A minibinder against a predicted Roseburia membrane protein

The surface this binder covers combines a greasy helical patch, a strand bearing an arginine, and loops with exposed backbone and an aromatic ring. It belongs to a predicted membrane protein from Roseburia, of which our sequence may be just one domain. The binder is a helical chain of 91 residues. Every structure and every verdict on binding here comes from computation, not experiment.

Target sequence: MKKTLCMVFFLTVLAGTAGCGQKNTANTMEQTDTQTEKTLEEHFFSAEQDEQNYNVMEEYSEDEEYPDLAAFLTEYYQIPEEECKETRYYYNYTDLNEDGTDEIVAVTIGDTTSDNRGDAALILRPGENGQFEVLGAFSQIHTPVMISEDMENDWHTIIFPIYGGGQESGFISAVYREETGYELDEESFVREEPKVSGDRILSDNLINDMDTDNYLTIAPRDTESQN

Starting binder: MTEEEAEFWLLLIKVSDGSREAQYYLDRAFGLAGIPFTAKKLVEILRAILDIVEVDEDDRESIEELIEALEEYDGDDDPEELIEFLRELNR

Co-folded model of the target and the binder:
Amino acid sequence: MKKTLCMVFFLTVLAGTAGCGQKNTANTMEQTDTQTEKTLEEHFFSAEQDEQNYNVMEEYSEDEEYPDLAAFLTEYYQIPEEECKETRYYYNYTDLNEDGTDEIVAVTIGDTTSDNRGDAALILRPGENGQFEVLGAFSQIHTPVMISEDMENDWHTIIFPIYGGGQESGFISAVYREETGYELDEESFVREEPKVSGDRILSDNLINDMDTDNYLTIAPRDTESQN
Amino acid sequence: MTEEEAEFWLLLIKVSDGSREAQYYLDRAFGLAGIPFTAKKLVEILRAILDIVEVDEDDRESIEELIEALEEYDGDDDPEELIEFLRELNR
């Protein structure tokens, strides 16, 4: 268990992080230190792991600009024009209902869509003429996002990390409902990452991307005034 | 604190200098680490960075100025107030 969040990773406790949420090591550890210790950076972002006993494929966000999506996100979230060059978006294609047509999972990061508890996510189906159908909308979630092999109502279960802002850290699932689309299943919250097979998407290192200016923005940083 | 952890905290603090979004990453990181997001704890991390990581002169001076500002900070232990204070420092 090397890639997830706070479970057995003692490093953050040693660095003055005693009582990392309710994962209190009193109920588990002091065992051995033979497992690979995760750095704080790896705790903050998903890291690839090669010793899982289930099949997880890591995917990184698309790196092509998507003007129709950016325009849709701007209107959906009502992003002020002055924020558009500093609002990041990350997206992946995934076939959530296995009908042969990909959906989009998009995470938007910026002053309008983000706070100390997380970022905003949309589950989208592309339509015509730059339009999108919203299949699910979530706030205060984190990446990476797990697309589980498990399905409910013929749609894959989606799992979001939850942490920050003084809340209990863990994971919550979103499940498709025939009448409303994807909704959070509040009873699904768990403190440890579910051991499921599937695709972990949007696995980008958000902090390193900021440091290197390697990300997509709602308005291109050097091309905003193209009219 | 290991050198790797100190380097990660330094990176996080450097990217947090520029925006409210980035400063939310500080709060999120404190949450994952299980420590309260307070000026006192931030000073402890900044001092540990200076003891562990070799930073260049400009970064050292910037970190020392930040420490001094945080030691004079008399706000509440409200994360939102600390974030706002950090934003004011970057003006």

At the outset, the binder's second helix makes most of the contacts, reaching the target's Arg88, its loops around Asn116 and Tyr163, and its helix at Ile207 and Met210. All mutations are in the binder, and each mutant is compared with the parent, the best design so far.

1. In what direction, if any, would E5L/D27L move binding? Prediction: sharply downward. In the parent, Glu5 of the first helix has no lasting contact, whereas Asp27 of the second hydrogen-bonds to target Asn116 and the Gly165 backbone. The mutant cannot be placed with confidence. A leucine side chain cannot make those bonds, a plausible cause, though the two mutations are not separated.

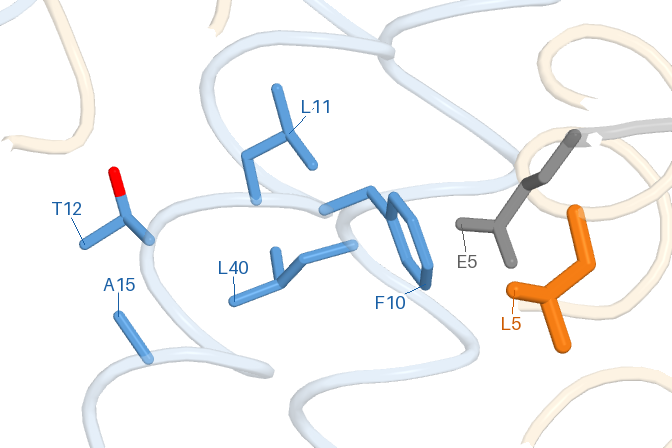
E5L near target Phe10, Leu11 and Leu40, with the old side chain gray, the new one orange and target residues blue. In every panel, a dashed line is a polar contact in that particular model; the text counts only contacts that most of the models share.

2. Is I35N, in a binder loop, favourable or unfavourable for binding? Prediction: unfavourable. Ile35 has no regular partner on the target, yet a polar amide in its place leaves the binding mode uncertain. The contacts do not explain this; perhaps the isoleucine supports the binder's own fold.

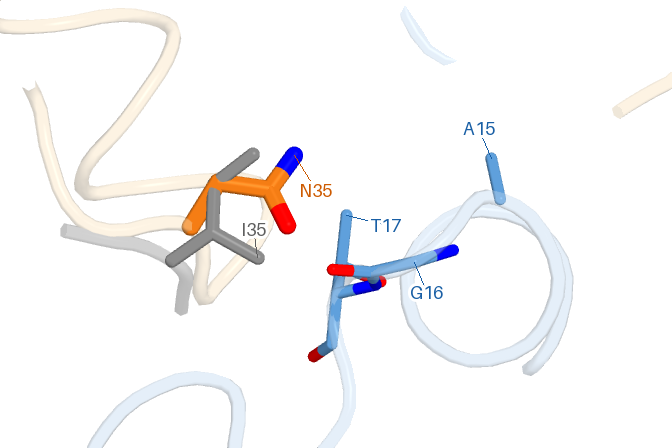
I35N overlaid on the parent's pose, near target Ala15, Gly16 and Thr17.

3. Suppose D27G/A33S enters the second helix. What happens to binding? Prediction: it probably weakens greatly. No reliable complex emerges. Glycine removes the carboxylate that holds target Asn116 and Gly165, and it also tends to loosen helices. Ala33 makes no sustained contact, but serine there may share the blame.

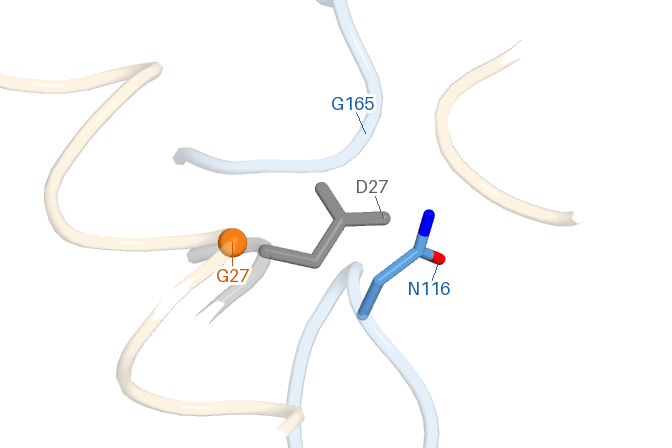
D27G beside target Asn116 and Gly165.

4. Which way does A22I/D27L/R28S, all in the second helix, shift affinity? Prediction: downward; affinity likely drops a long way. In the parent, Ala22 rests on target Met210. Arg28 bonds to the backbone of target Asp115 and Gly118, pairs with Asp119, and lies against His142 and Tyr163. Serine is probably too short to do this work, and the Asp27 carboxylate is gone too. The mutant has no dependable pose, and we cannot apportion the damage.

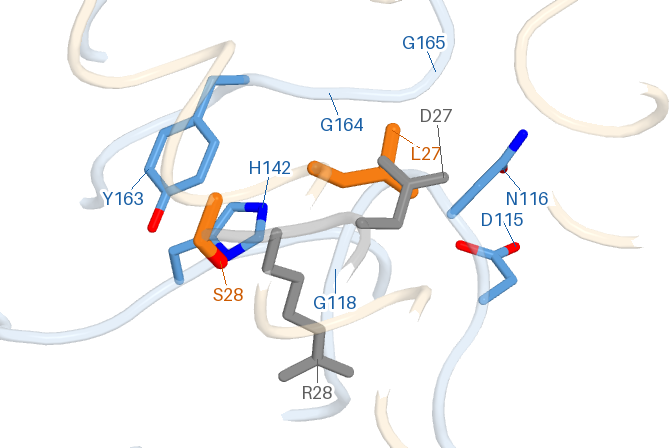
R28S and D27L among target Asp115, Asn116, His142, Tyr163 and Gly165.

5. Could L11E/L32K weaken the interaction? Prediction: yes, it likely does. Leu11, in the first helix, has no steady contact in this parent, while Leu32, in the second, sits against target Phe44 and Tyr163. With both charged, the docking becomes unreliable. Losing a greasy partner for those rings may matter, as may disturbing the binder's own packing.

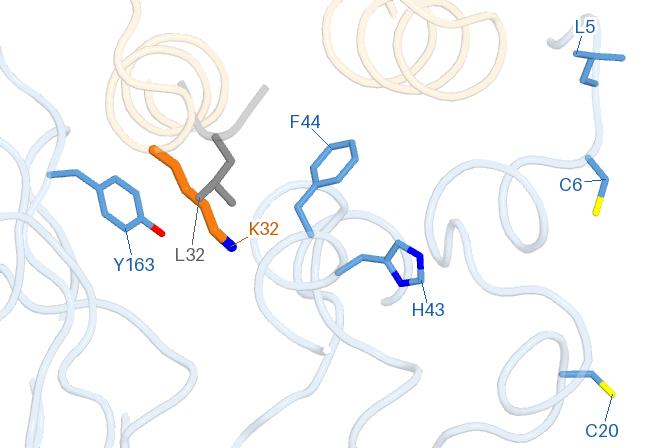
L32K near target His43, Phe44 and Tyr163.

6. Where, if anywhere, would Y25K/L32E move binding? Prediction: far downward. The parent's Tyr25, in the second helix, hydrogen-bonds to target Arg88 and covers Leu206, Ile207 and Met210. Lysine would bring positive charge near that arginine, and glutamate at 32 would be a poor match for the target's aromatic rings. Either could explain why no convincing pose is found.

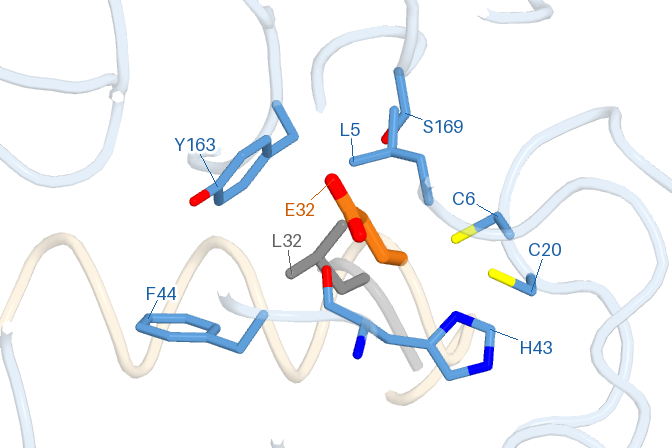
L32E superimposed on the parent's pose, near target Phe44, Tyr163 and Ser169.

7. Does R28Y/A29N favour or disfavour binding? Prediction: it strongly disfavours it. A rigid ring replaces the flexible Arg28, which reaches the target's loop backbone, and a larger, polar group replaces Ala29, which touches target Phe44. Crowding and lost hydrogen bonds are reasonable guesses, but the mutant's placement is too doubtful to check them.

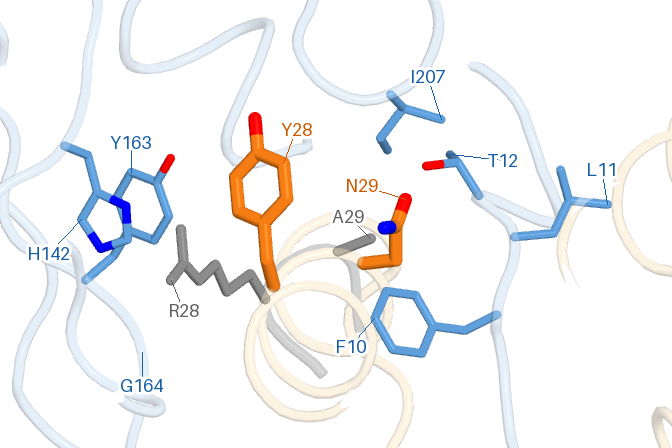
R28Y and A29N with target Phe10, His142, Tyr163 and Ile207.

8. Suppose we introduce L12Y/A33N. How does binding respond? Prediction: it probably weakens. Leu12, in the first helix, only grazes target Ile207, and Ala33 has no steady partner. Both replacements add bulk and polarity, and the complex is no longer modelled confidently. Such sparse contacts offer little explanation.

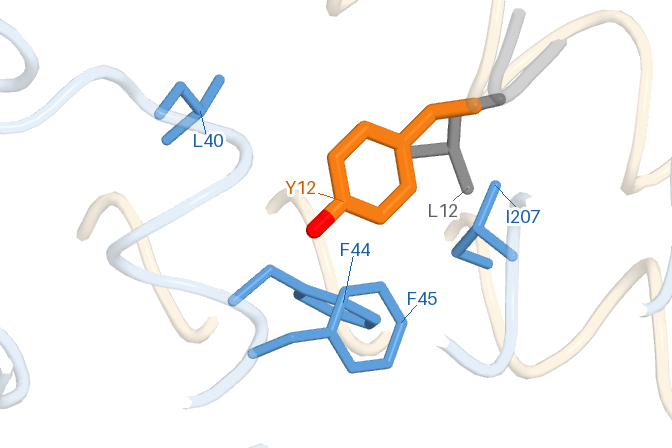
L12Y laid over the parent's pose, near target Leu40, Phe44 and Ile207.

9. In which direction does L10Y/E21I shift affinity? Prediction: upward; affinity likely rises. Glu21, in the second helix, forms a salt bridge with target Arg88 and touches Ile109. Ile21 gives up the bridge and settles against target Gly110 as the binder shifts. Position 10, in the first helix, stays clear of the target before and after. Nonpolar packing may suit position 21 better than charge, although Tyr10 could act indirectly. This mutant becomes the parent.

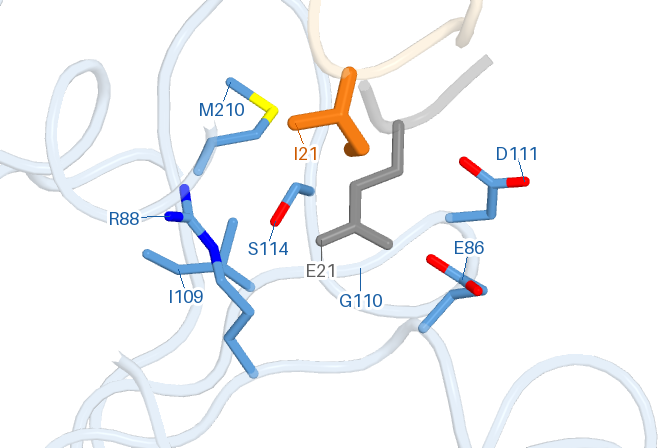
E21I near target Arg88, Ile109 and Gly110.

10. Could V15H/Y24N/R28Q weaken the interaction? Prediction: unlikely; it should strengthen it. In the first helix, Val15 just brushes target Ile207 and Asp211, whereas His15 lies on Met210 and hydrogen-bonds to Asp211. In the second, Tyr24 merely leans on the target's Ser114 to Asn116, whereas Asn24 bonds to the backbone of Asp115 and Asn116. Gln28 trades arginine's bond to target Gly118 for one to the Asn116 backbone, keeping Asp115, His142 and Tyr163 as partners.

The pose adjusts, bringing binder Arg20 onto target Asp111 and Ala22 onto Met210. Amides can both donate and accept hydrogen bonds, which may suit this exposed backbone, but the credit belongs to the set. All three are carried forward.

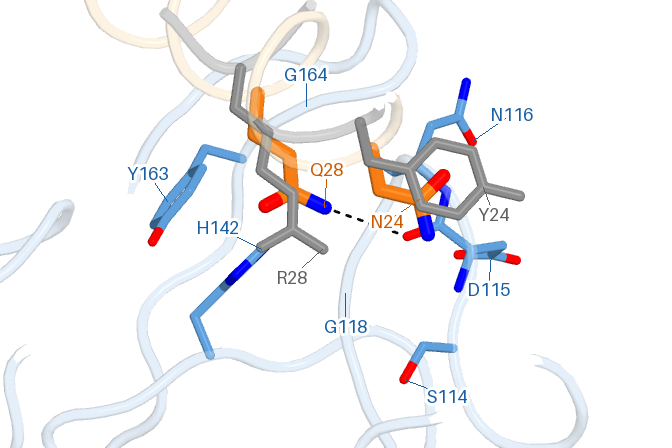
R28Q and Y24N beside target Asp115, Asn116, His142 and Tyr163.

11. In what direction would L11I/Y25N move binding? Prediction: downward. Position 11 touches target Ile207 and Asp211 with either side chain. Asn25, however, loses tyrosine's bond to target Arg88 and scarcely reaches Ile207 and Met210. As the binder moves, Leu12 leaves target Ile207, Ile21 leaves Ile109, and Arg20 swaps packing on Asp111 for a bond to its backbone. The missing ring is the likelier cause, and the parent stays.

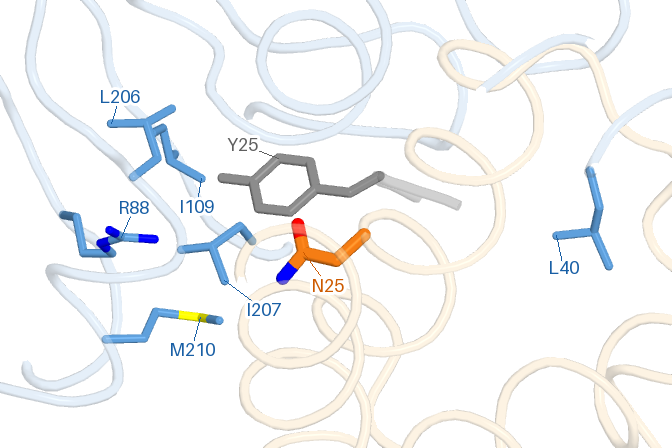
Y25N near target Arg88, Ile207 and Met210.

12. Is E7M/L12Y/L32V favourable or unfavourable? Prediction: very unfavourable. Glu7, in the first helix, has no persistent contact, but in this parent Leu12 rests on target Ile207 and Leu32 on Tyr163. Tyrosine may crowd the first site, and the shorter valine may fall short at the second. With no trustworthy pose, both remain conjectures.

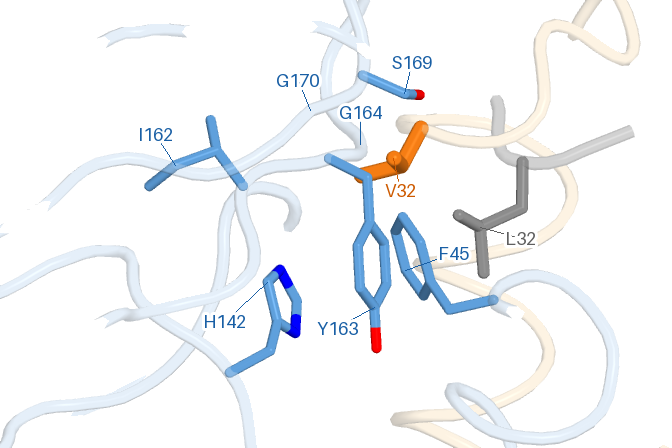
L32V overlaid on the parent's pose, near target His142, Tyr163 and Ser169.

13. Suppose K14R is made in the first helix. What happens to binding? Prediction: it likely improves. Lys14 has no steady contact, while Arg14 just reaches target Asp211 in a shifted pose. Its broad, positively charged tip may meet the carboxylate more easily, though so light a touch is only a partial explanation. Arg14 joins the parent.

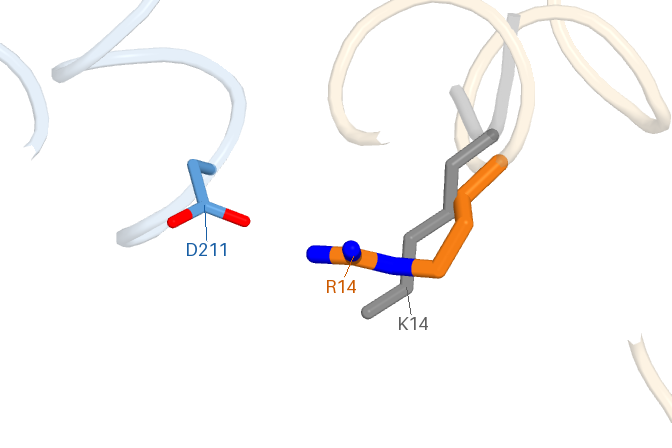
K14R beside target Asp211.

14. Which way does L11I alone shift affinity? Prediction: neither; affinity is likely about unchanged. Leu11 touches target Ile207 and Asp211, and after the binder repositions, Ile11 keeps only Asp211. The two isomers seem interchangeable here, which strengthens the case against Y25N in mutant 11. The parent retains leucine.

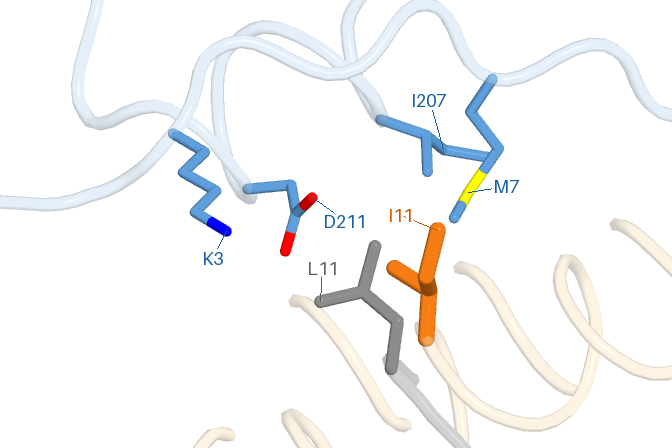
L11I near target Met7, Ile207 and Asp211.

15. Could F8W/A22I weaken the interaction? Prediction: yes, and probably severely. Phe8, in the first helix, now nestles against target Phe10 and Ile207, and Ala22 against Met210. Both replacements are larger, and no confident arrangement is found. Overfilling is a sensible inference, though either site could be responsible.

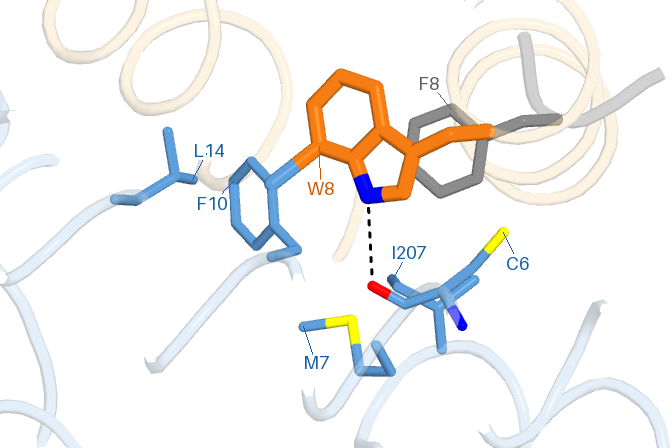
F8W near target Met7, Phe10 and Ile207.

16. In what direction, if any, would L11I/E80D move binding? Prediction: upward. Ile11 again keeps target Asp211 and lets go of Ile207. In the fifth helix, Glu80 only skims target Asn116, whereas Asp80 hydrogen-bonds to it and forms a salt bridge with Arg117. The pose shifts, and binder Ile83 also meets Asn116. Since L11I alone looks neutral in this same parent, E80D probably supplies the gain, its shorter side chain perhaps placing the charge better. Both mutations are kept.

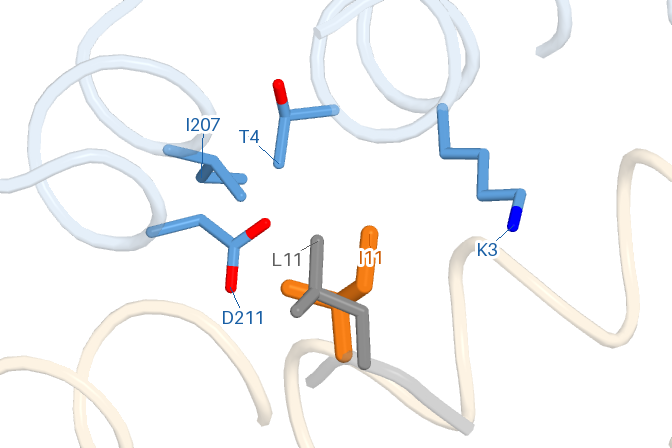
L11I with target Lys3, Thr4, Ile207 and Asp211.

Mutant 16 is the best design overall, carrying L10Y/L11I/K14R/V15H/E21I/Y24N/R28Q/E80D. Its interface is modelled with confidence, and it is predicted to bind far better than the start.

Final binder: MTEEEAEFWYILIRHSDGSRIAQNYLDQAFGLAGIPFTAKKLVEILRAILDIVEVDEDDRESIEELIEALEEYDGDDDPDELIEFLRELNR

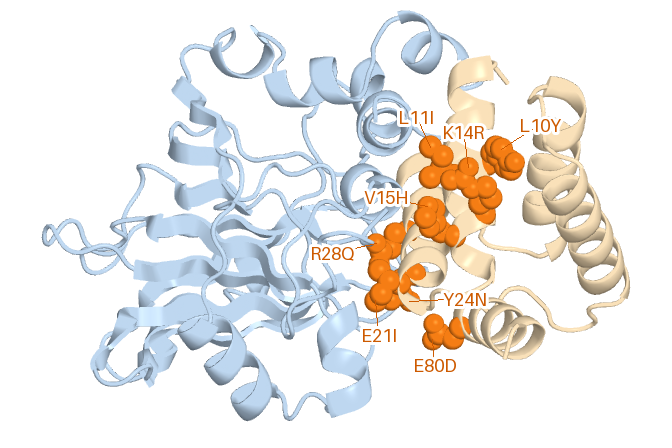
The final complex, with the target pale blue, the binder pale orange and side chains that differ from the start as orange spheres.

What, then, does this target want? On its helical patch, the predictions favor close nonpolar packing: binder Phe8, Leu12 and Tyr25 on target Ile207, and a small Ala22 on Met210. Tyr25 also reaches target Arg88 with its hydroxyl, while Ile21 covers Ile109 and Gly110. Target Asp211 suits hydrogen-bond donors and positive charge, supplied by His15 and by Arg14, which forms a salt bridge in the final model.

At the target's loops, the predictions favor compact polar groups: the binder's Asn24 and Gln28 for the backbone of Asp115 and Asn116, Asp27 for Asn116 and Gly165, and Asp80 for Asn116 and Arg117. Binder Leu32 provides a nonpolar partner for target Tyr163.

They argue against replacing the binder's Asp27, Tyr25 or Leu32, and against enlarging positions 8, 12 or 22, although these warnings all come from combined mutations. They also disfavour asparagine in place of Ile35, a reminder that a residue without steady target contact is not necessarily free to change.